# Substitutions in a nanobody against a RelE/ParE family toxin

The target is a type II toxin-antitoxin system RelE/ParE family toxin from Bacteroidota.

Target sequence: MADYAFLFVPIAANEYEEAFRWYEEKSVIAADGFIVAVQEAVNAVCTHPERYRNTYKNLRELTLKKYPFNLIYYIDELNKLIIIVSIYHHKRNPRRKYTKKR

Starting nanobody, numbered sequentially along the chain: QVQLVESGGGSVQAGGSLRLSCAASGYLQSFNAMAWFRQAPGKGDERVAVIRILTRRTNYADSVKGRFTISQDNAKNTVYLQMNSLKPEDTALYYCASTNSPNGDFSNGNWGQGTQVTVSS

Backbone model:
Amino acid sequence: MADYAFLFVPIAANEYEEAFRWYEEKSVIAADGFIVAVQEAVNAVCTHPERYRNTYKNLRELTLKKYPFNLIYYIDELNKLIIIVSIYHHKRNPRRKYTKKR
Amino acid sequence: QVQLVESGGGSVQAGGSLRLSCAASGYLQSFNAMAWFRQAPGKGDERVAVIRILTRRTNYADSVKGRFTISQDNAKNTVYLQMNSLKPEDTALYYCASTNSPNGDFSNGNWGQGTQVTVSS
Repeated sequence: MADYAFLFVPIAANEYEEAFRWYEEKSVIAADGFIVAVQEAVNAVCTHPERYRNTYKNLRELTLKKYPFNLIYYIDELNKLIIIVSIYHHKRNPRRKYTKKR
Repeated sequence: QVQLVESGGGSVQAGGSLRLSCAASGYLQSFNAMAWFRQAPGKGDERVAVIRILTRRTNYADSVKGRFTISQDNAKNTVYLQMNSLKPEDTALYYCASTNSPNGDFSNGNWGQGTQVTVSS
């Protein structure tokens, strides 16, 4: 019936804003497309929380369309929340996306 | 159920300034966007300013560009509208709204009850 709600933790919100600003300085069209890609990914995980791969402990991830980033999240079943913990660029060290201080 | 509570309204002479606040009962980072709307007597709603919470990208109605600034404070879960160079035509009930819609549509979002702004000549 109801979709899950989402919540970006502070680190993930900062990563999203930083990536957006980087694209914005290069191209307004690219920045707009990045917003759409993130919003589509968030909507997808809020609609089908368990569809995407479990890659580390209780974390799941999916790749954004057309952009070299992954959305990393976990599911808070009790509160019906998707907790987004990172928007992570493909070329960064994979271990760092799980070890950031909160 | 997120609640939105506006404050900061009042009366001011033309040319003056006011700062409106919209306090959310939940985290701002759970919304795609928030906006300020206004309704003057005998007129429909006007969307005055929009902020995309996660990117901080802003948008303004032409009638307020250069005079009004929307901003956010995530620690206080509050969005602001700084209104400068106020004109009598800015007189209206101002209220905030939030939306989780991917399209940025506020129709089914959360709405506050509003705070009155009156600008006298």

Every structure and binding effect described here is predicted by computation, not measured.

1. The starting nanobody is the first template, the design to beat. What happens with Q29Y and R57M? Binder Gln29 lies against target Phe8, their backbones hydrogen-bonded, while binder Arg57 touches target Phe20 and forms a salt bridge with Asp32. Predicted affinity decreases sharply, and the template stays. No reliable pose emerges. A ring at 29 may crowd the backbone pairing, and methionine cannot keep the salt bridge, but either substitution could be responsible.

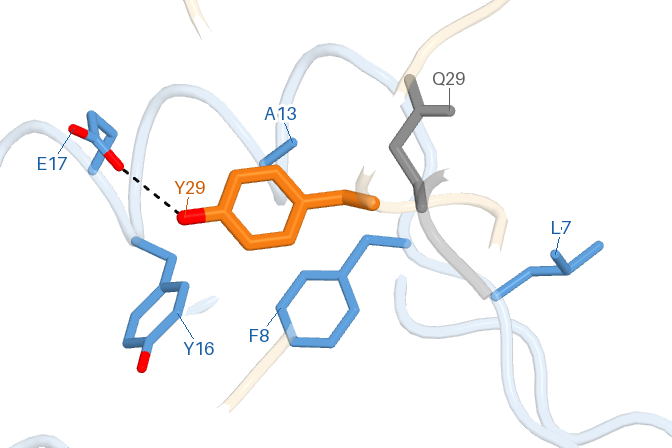
Q29Y near target Leu7, Phe8 and Ala13, with the old side chain gray, the new one orange and target residues blue. These views use one predicted model apiece and draw its polar contacts as dashes; a bond that most other predictions lack is treated as absent in the text.

2. How does a design with L54Y and T55Y fare? In the binder's CDR2 loop, Leu54 meets target Phe8 and Tyr16, while Thr55 touches target Tyr16, Phe20 and Ile35 and hydrogen-bonds through its backbone to Arg21. The design scores far below the template and is dropped. Its placement is uncertain; perhaps adjacent tyrosines bring more bulk and hydroxyl groups than this largely hydrophobic patch can bury.

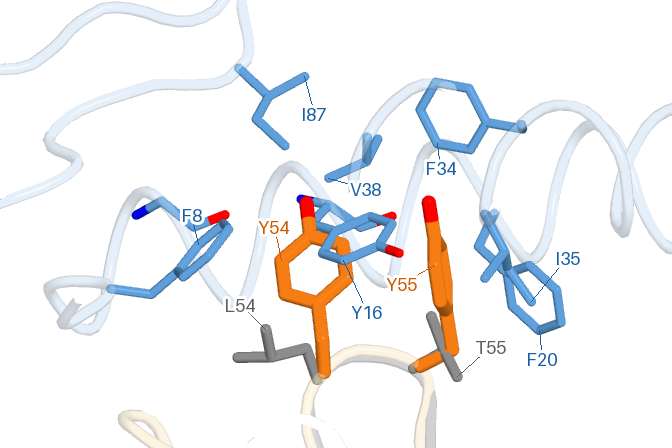
L54Y and T55Y laid onto the earlier pose, near target Phe8, Tyr16, Phe20 and Ile35.

3. In the binder's CDR3, Ser101 has no steady partner and Pro102 rests on target Asn43. What do S101D and P102I do? They are predicted to boost binding, and this design becomes the template. Ile102 lies against target Gln39 and Glu40, and binder Ser30 gains a hydrogen bond to the backbone of target Phe6. Asp101 makes no lasting contact, so isoleucine's fit along the helix is the likelier cause, though an indirect contribution from aspartate is possible.

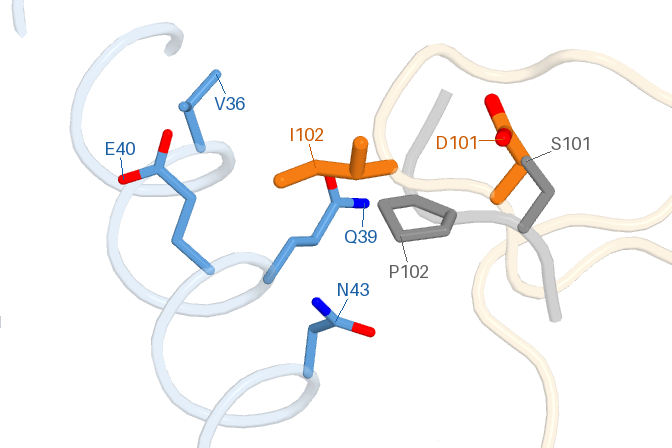
S101D and P102I with target Val36, Gln39, Glu40 and Asn43.

4. What follows from Q29F and S30L in CDR1? Binder Gln29 and Ser30 hydrogen-bond to the target backbone at Phe8 and Phe6, respectively. The design comes out far behind in the prediction and is set aside. It has no dependable pose. Leucine lacks serine's hydroxyl, and the larger side chains may hold the loop away from the target strand.

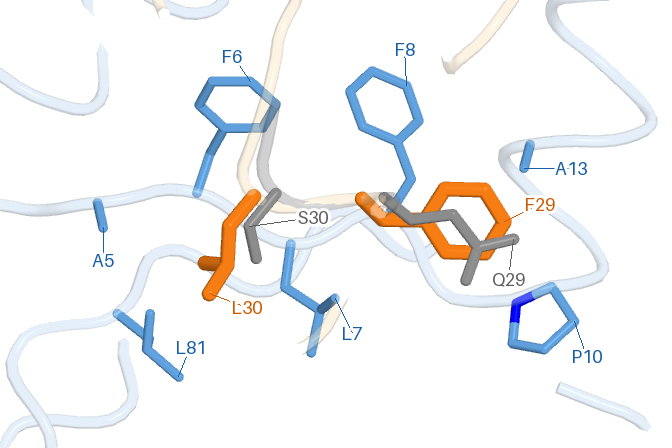
Q29F and S30L beside target Phe6, Leu7 and Phe8.

5. Binder Tyr27 covers target Leu7, and binder Asn32 touches target Phe6 and Gln39. Which way do Y27S and N32I move the prediction? Predicted affinity decreases, so neither is kept. Ser27 only grazes Leu7, Ile32 retains Phe6 but not Gln39, and binder Ser30 loses its hydrogen bond. Together the substitutions probably loosen the seating of CDR1 on the strand.

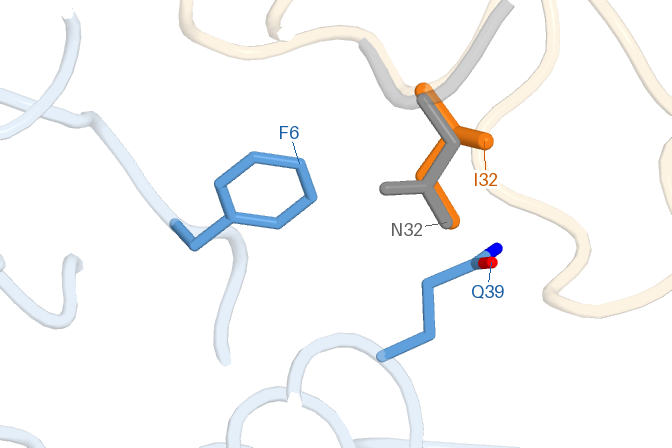
N32I with target Phe6 and Gln39.

6. What is the effect of R52Y with the reversion I102P? Binder Arg52 leans on target Ile35, and binder Ile102 on target Gln39 and Glu40. The design scores below the template, which stands. Tyr52 finds no steady partner, and Pro102 now meets target Ala2, Phe6 and Cys46, suggesting that the nanobody has shifted. Binder Thr55 picks up Ile35, but binder Ser30, Asn32 and Arg56 lose contacts with target Phe6, Gln39 and Glu17, respectively.

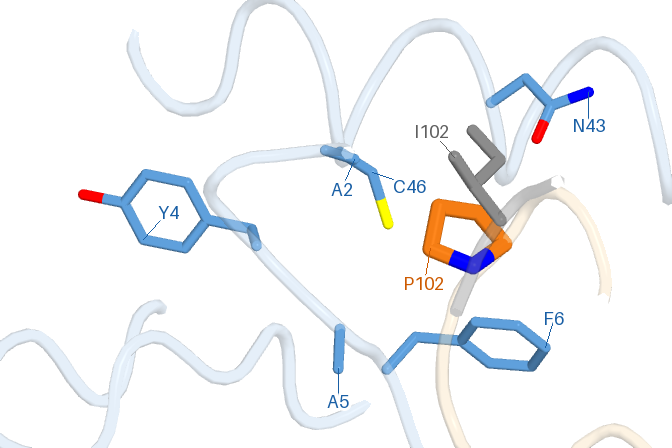
I102P, with the old binder laid onto the new pose, near target Ala2, Phe6 and Cys46.

7. How do Q29L and I102V compare with the template, where Gln29 pairs backbones with target Phe8 and Ile102 touches target Gln39 and Glu40? The design comes out ahead in the prediction, and both substitutions carry forward. Leu29 keeps the backbone bond and nestles against target Phe8, Pro10 and Ala13, a nonpolar surface that plausibly suits it. Val102 stays on Gln39 and adds a hydrogen bond to it from the binder backbone. Either change could supply the gain.

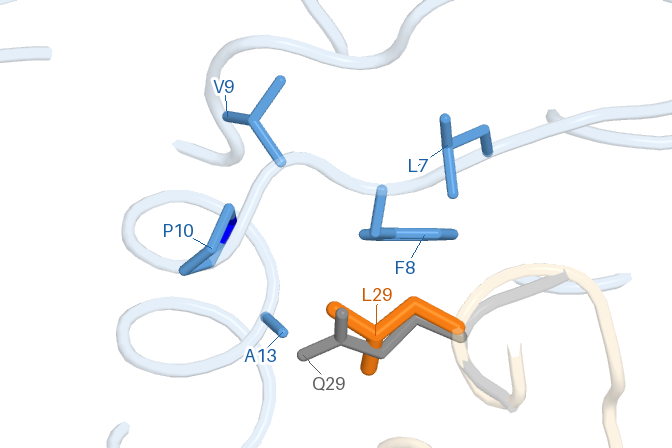
Q29L beside target Phe8, Pro10 and Ala13.

8. Binder Leu29 now sits on target Phe8, Pro10 and Ala13, and binder Asn100 on target Phe6. What comes of L29Y and N100H? They are predicted to diminish binding greatly and are discarded. The nanobody cannot be placed with confidence. The result echoes designs 1 and 4, hinting that rings fit poorly at 29, although each time another substitution comes along.

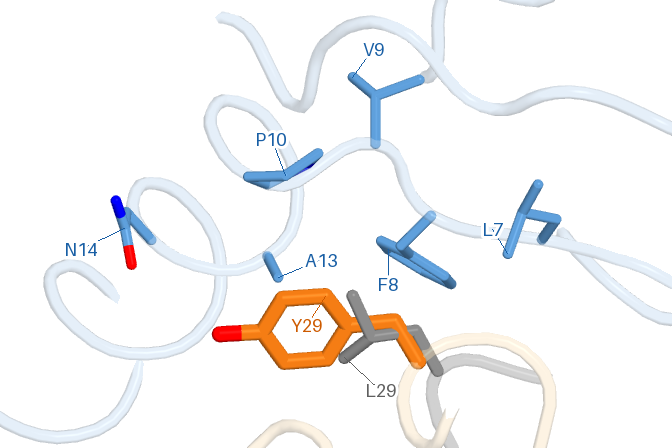
L29Y near target Phe8, Pro10, Ala13 and Asn14.

9. What if L54M is combined with V102Y? Binder Leu54 contacts target Phe8 and Tyr16, and binder Val102 both touches and hydrogen-bonds to target Gln39. Predicted affinity decreases steeply, leaving the template unchanged. There is no trustworthy pose to explain why. Tyrosine may be too large beside the helix, or flexible methionine may settle less well than leucine.

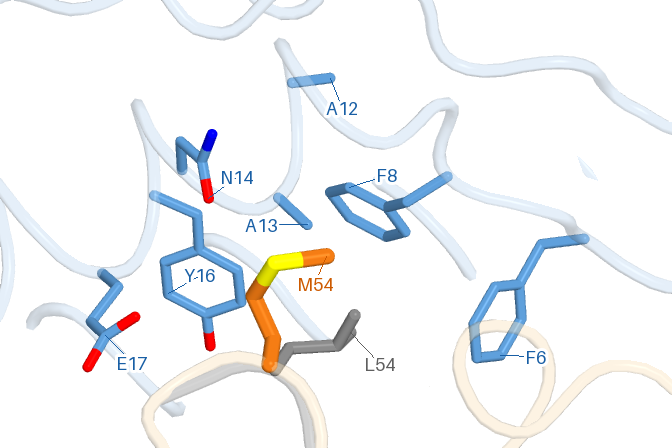
L54M laid onto the earlier pose, near target Phe6, Phe8 and Tyr16.

10. Binder Ser30 bonds to the backbone of target Phe6, while binder Val102 engages target Gln39. Where does a design with S30N and V102G land? It scores far below the template and goes no further. Its contacts cannot be assigned reliably. Asparagine, though polar, may be too long to reproduce serine's bond, and glycine gives up side-chain packing while probably making CDR3 floppier.

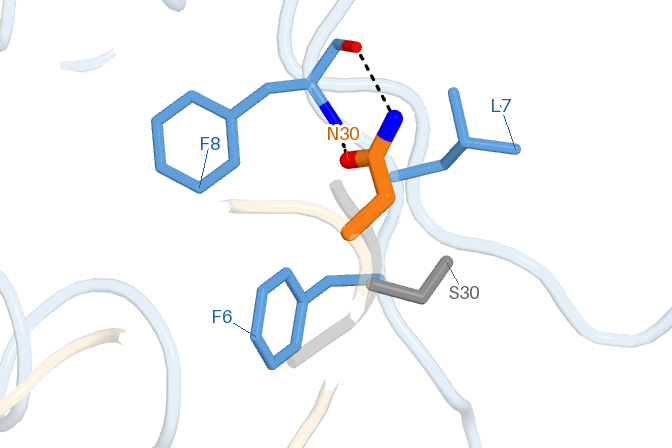
S30N beside target Phe6, Leu7 and Phe8.

11. What do L29N and R52K bring? Binder Leu29 touches target Phe8, Pro10 and Ala13, and binder Arg52 rests on target Ile35 and hydrogen-bonds to Gln39. Predicted affinity increases, making this the new template. Asn29 keeps the packing and backbone pairing with Phe8 and adds a side-chain hydrogen bond to that residue's backbone. Lys52 retains Ile35, but neither it nor binder Val102 now bonds to Gln39. The added bond to the strand may outweigh these losses, though lysine's share is unknown.

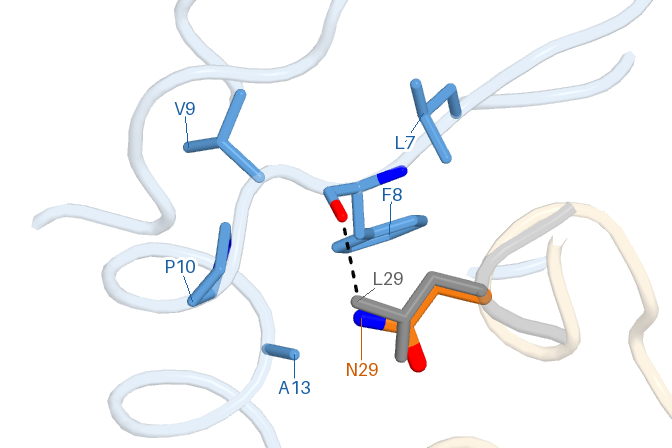
L29N with target Leu7, Phe8, Val9 and Pro10.

12. Binder Ser30 and Asn100 both meet target Phe6, one by a hydrogen bond and the other by packing. How do S30L and N100P perform? The design falls far behind in the prediction, and the template is retained. No convincing pose is found. As in designs 4 and 10, losing the small hydroxyl side chain at 30 is a plausible cause, but proline could also distort CDR3.

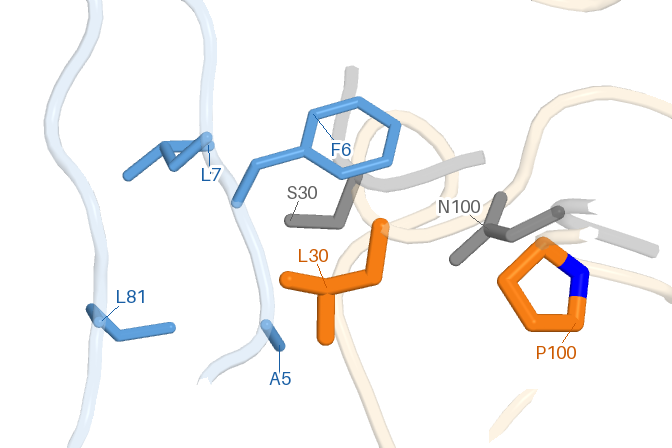
S30L and N100P near target Ala5, Phe6 and Leu7.

13. What results from L54F and T55Q? Binder Leu54 touches target Phe8 and Tyr16, while binder Thr55 meets target Tyr16, Phe20 and Ile35, with a backbone bond to Arg21. The pair is predicted to boost binding and joins the template. Phe54 spreads across target Phe6, Phe8, Ala13 and Tyr16, and Gln55 hydrogen-bonds to Tyr16 while keeping Phe20 and Ile35. Binder Asn32 leaves Phe6, Lys52 eases off Ile35, and Arg57 loses its bridge to target Asp32. Better filling of the aromatic patch probably compensates. A ring can evidently fit at 54, so design 2 may have suffered from the hydroxyl there or from Tyr55.

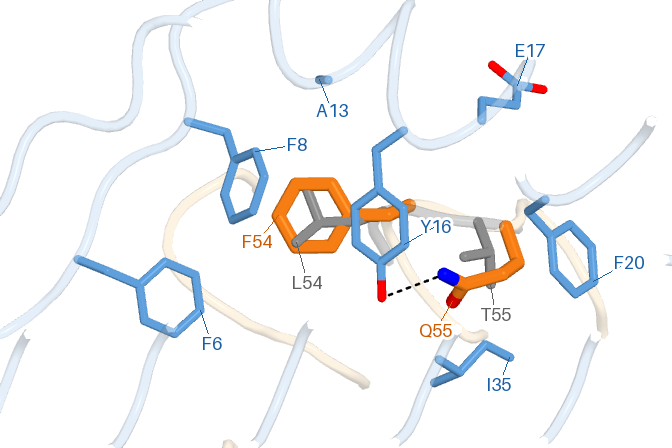
L54F and T55Q among target Phe6, Phe8, Tyr16, Phe20 and Ile35.

14. With binder Phe54 in that aromatic patch and binder Arg56 against target Glu17, what do F54L and R56I do? Predicted affinity decreases markedly, and both are rejected. The pose is unresolved. Since leucine at 54 is compatible with earlier templates, suspicion falls on Ile56, which removes a positive charge beside a glutamate, though losing the ring probably adds to the cost.

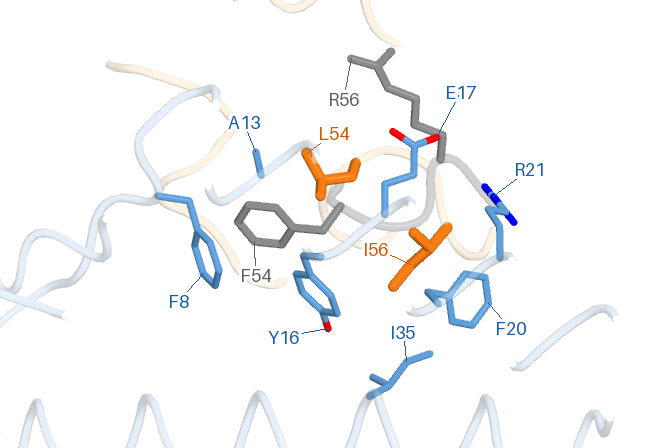
F54L and R56I near target Phe8, Tyr16 and Glu17.

15. How does the prediction respond to F54I and R57Y? Binder Phe54 spans target Phe6, Phe8, Ala13 and Tyr16, and binder Arg57 lies on target Phe20, now with a salt bridge to Glu24. The design scores below the template and is not adopted. Ile54 no longer reaches Phe6, and Tyr57 merely brushes target Arg21 and Glu24, although binder Gln55 gains packing against Tyr16. Reduced coverage and the missing charge pair likely both matter.

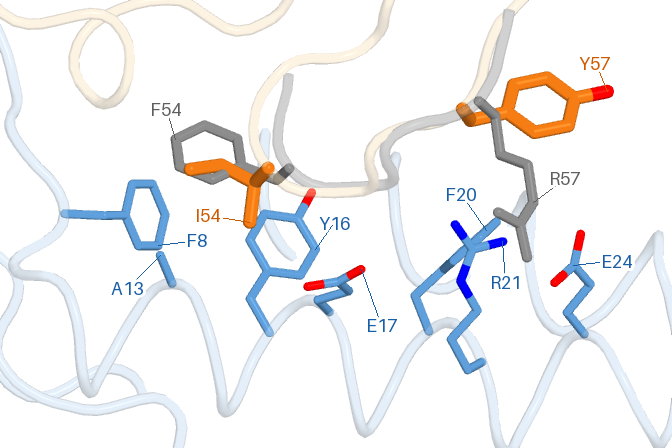
F54I and R57Y with target Phe8, Tyr16, Phe20 and Glu24.

16. Binder Lys52 and Asp101 only skim target Ile35 and Gln39, respectively. What happens with K52Y and D101N? They are predicted to diminish binding substantially, so the template holds. Neither new residue has a stable partner. Binder Asn32 trades packing on Gln39 for a hydrogen bond, and binder Arg57 regains its bridge to target Asp32. These contacts do not explain so large a drop.

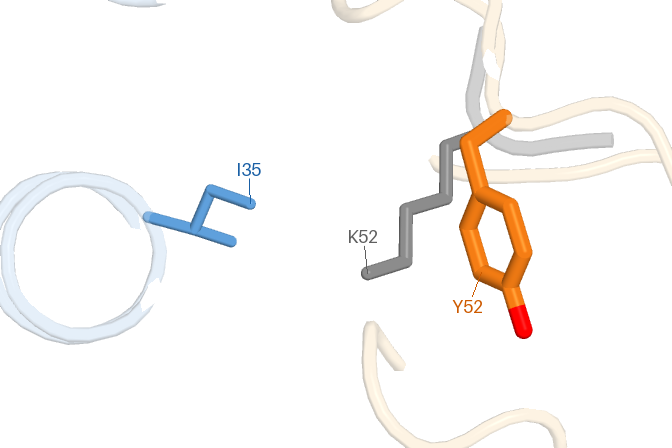
K52Y beside target Ile35.

17. What do N100H and D101P change, given that binder Asn100 rests on target Phe6 and binder Asp101 hardly reaches target Gln39? The design comes out far behind in the prediction and is not carried forward. It yields no credible pose. Histidine at 100 also appears in design 8 and may fit badly against Phe6, while proline may force a different loop shape.

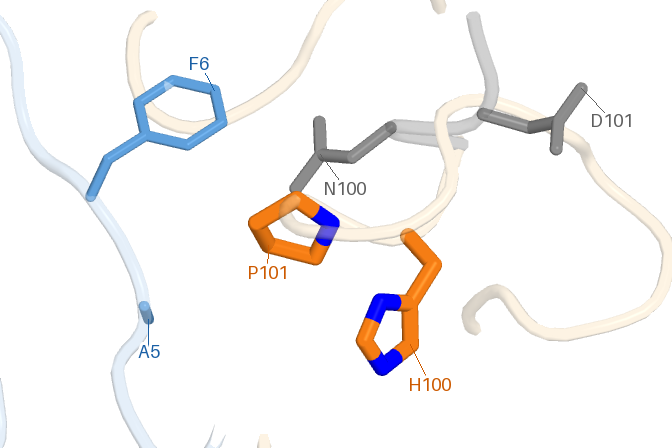
N100H and D101P laid onto the earlier pose, near target Ala5 and Phe6.

Design 13 is the best overall, scoring far above the starting nanobody with a confidently predicted interface. Relative to the start, it carries Q29N, R52K, L54F, T55Q, S101D and P102V.

Final sequence: QVQLVESGGGSVQAGGSLRLSCAASGYLNSFNAMAWFRQAPGKGDERVAVIKIFQRRTNYADSVKGRFTISQDNAKNTVYLQMNSLKPEDTALYYCASTNDVNGDFSNGNWGQGTQVTVSS

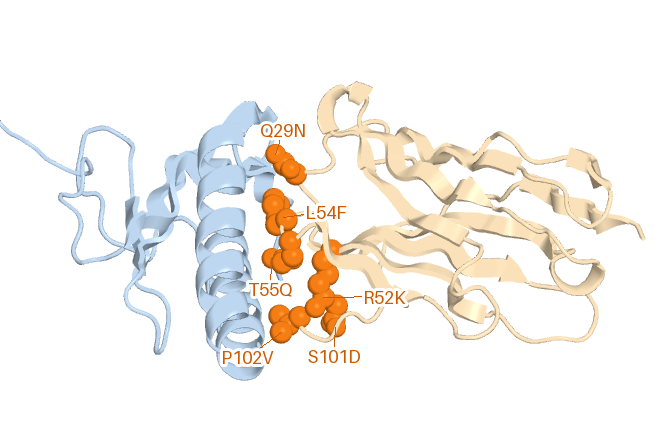
The final complex, with the target pale blue, the binder pale orange and side chains that differ from the start as orange spheres.

What does this target want from a binder? The substitutions all come in pairs, so preferences at single positions are inferences. Along the target strand from Phe6 to Phe8, the predictions favor compact hydrogen-bonding residues, binder Asn29 and Ser30, supported by Tyr27 and Asn100 packing against the same strand. On the neighboring hydrophobic surface they favor phenylalanine at 54, together with a glutamine at 55 that can both pack and bond to target Tyr16. They also favor keeping arginines at 56 and 57, beside the target's acidic Glu17 and Glu24, and asparagine at 32 against target Gln39. Valine or isoleucine appears to suit 102.

The predictions disfavor designs with aromatic rings at 29, larger replacements for Ser30, tyrosine at 52 or 102, paired tyrosines at 54 and 55, histidine at 100, uncharged residues at 56 or 57, and proline or glycine introduced where tried in CDR3.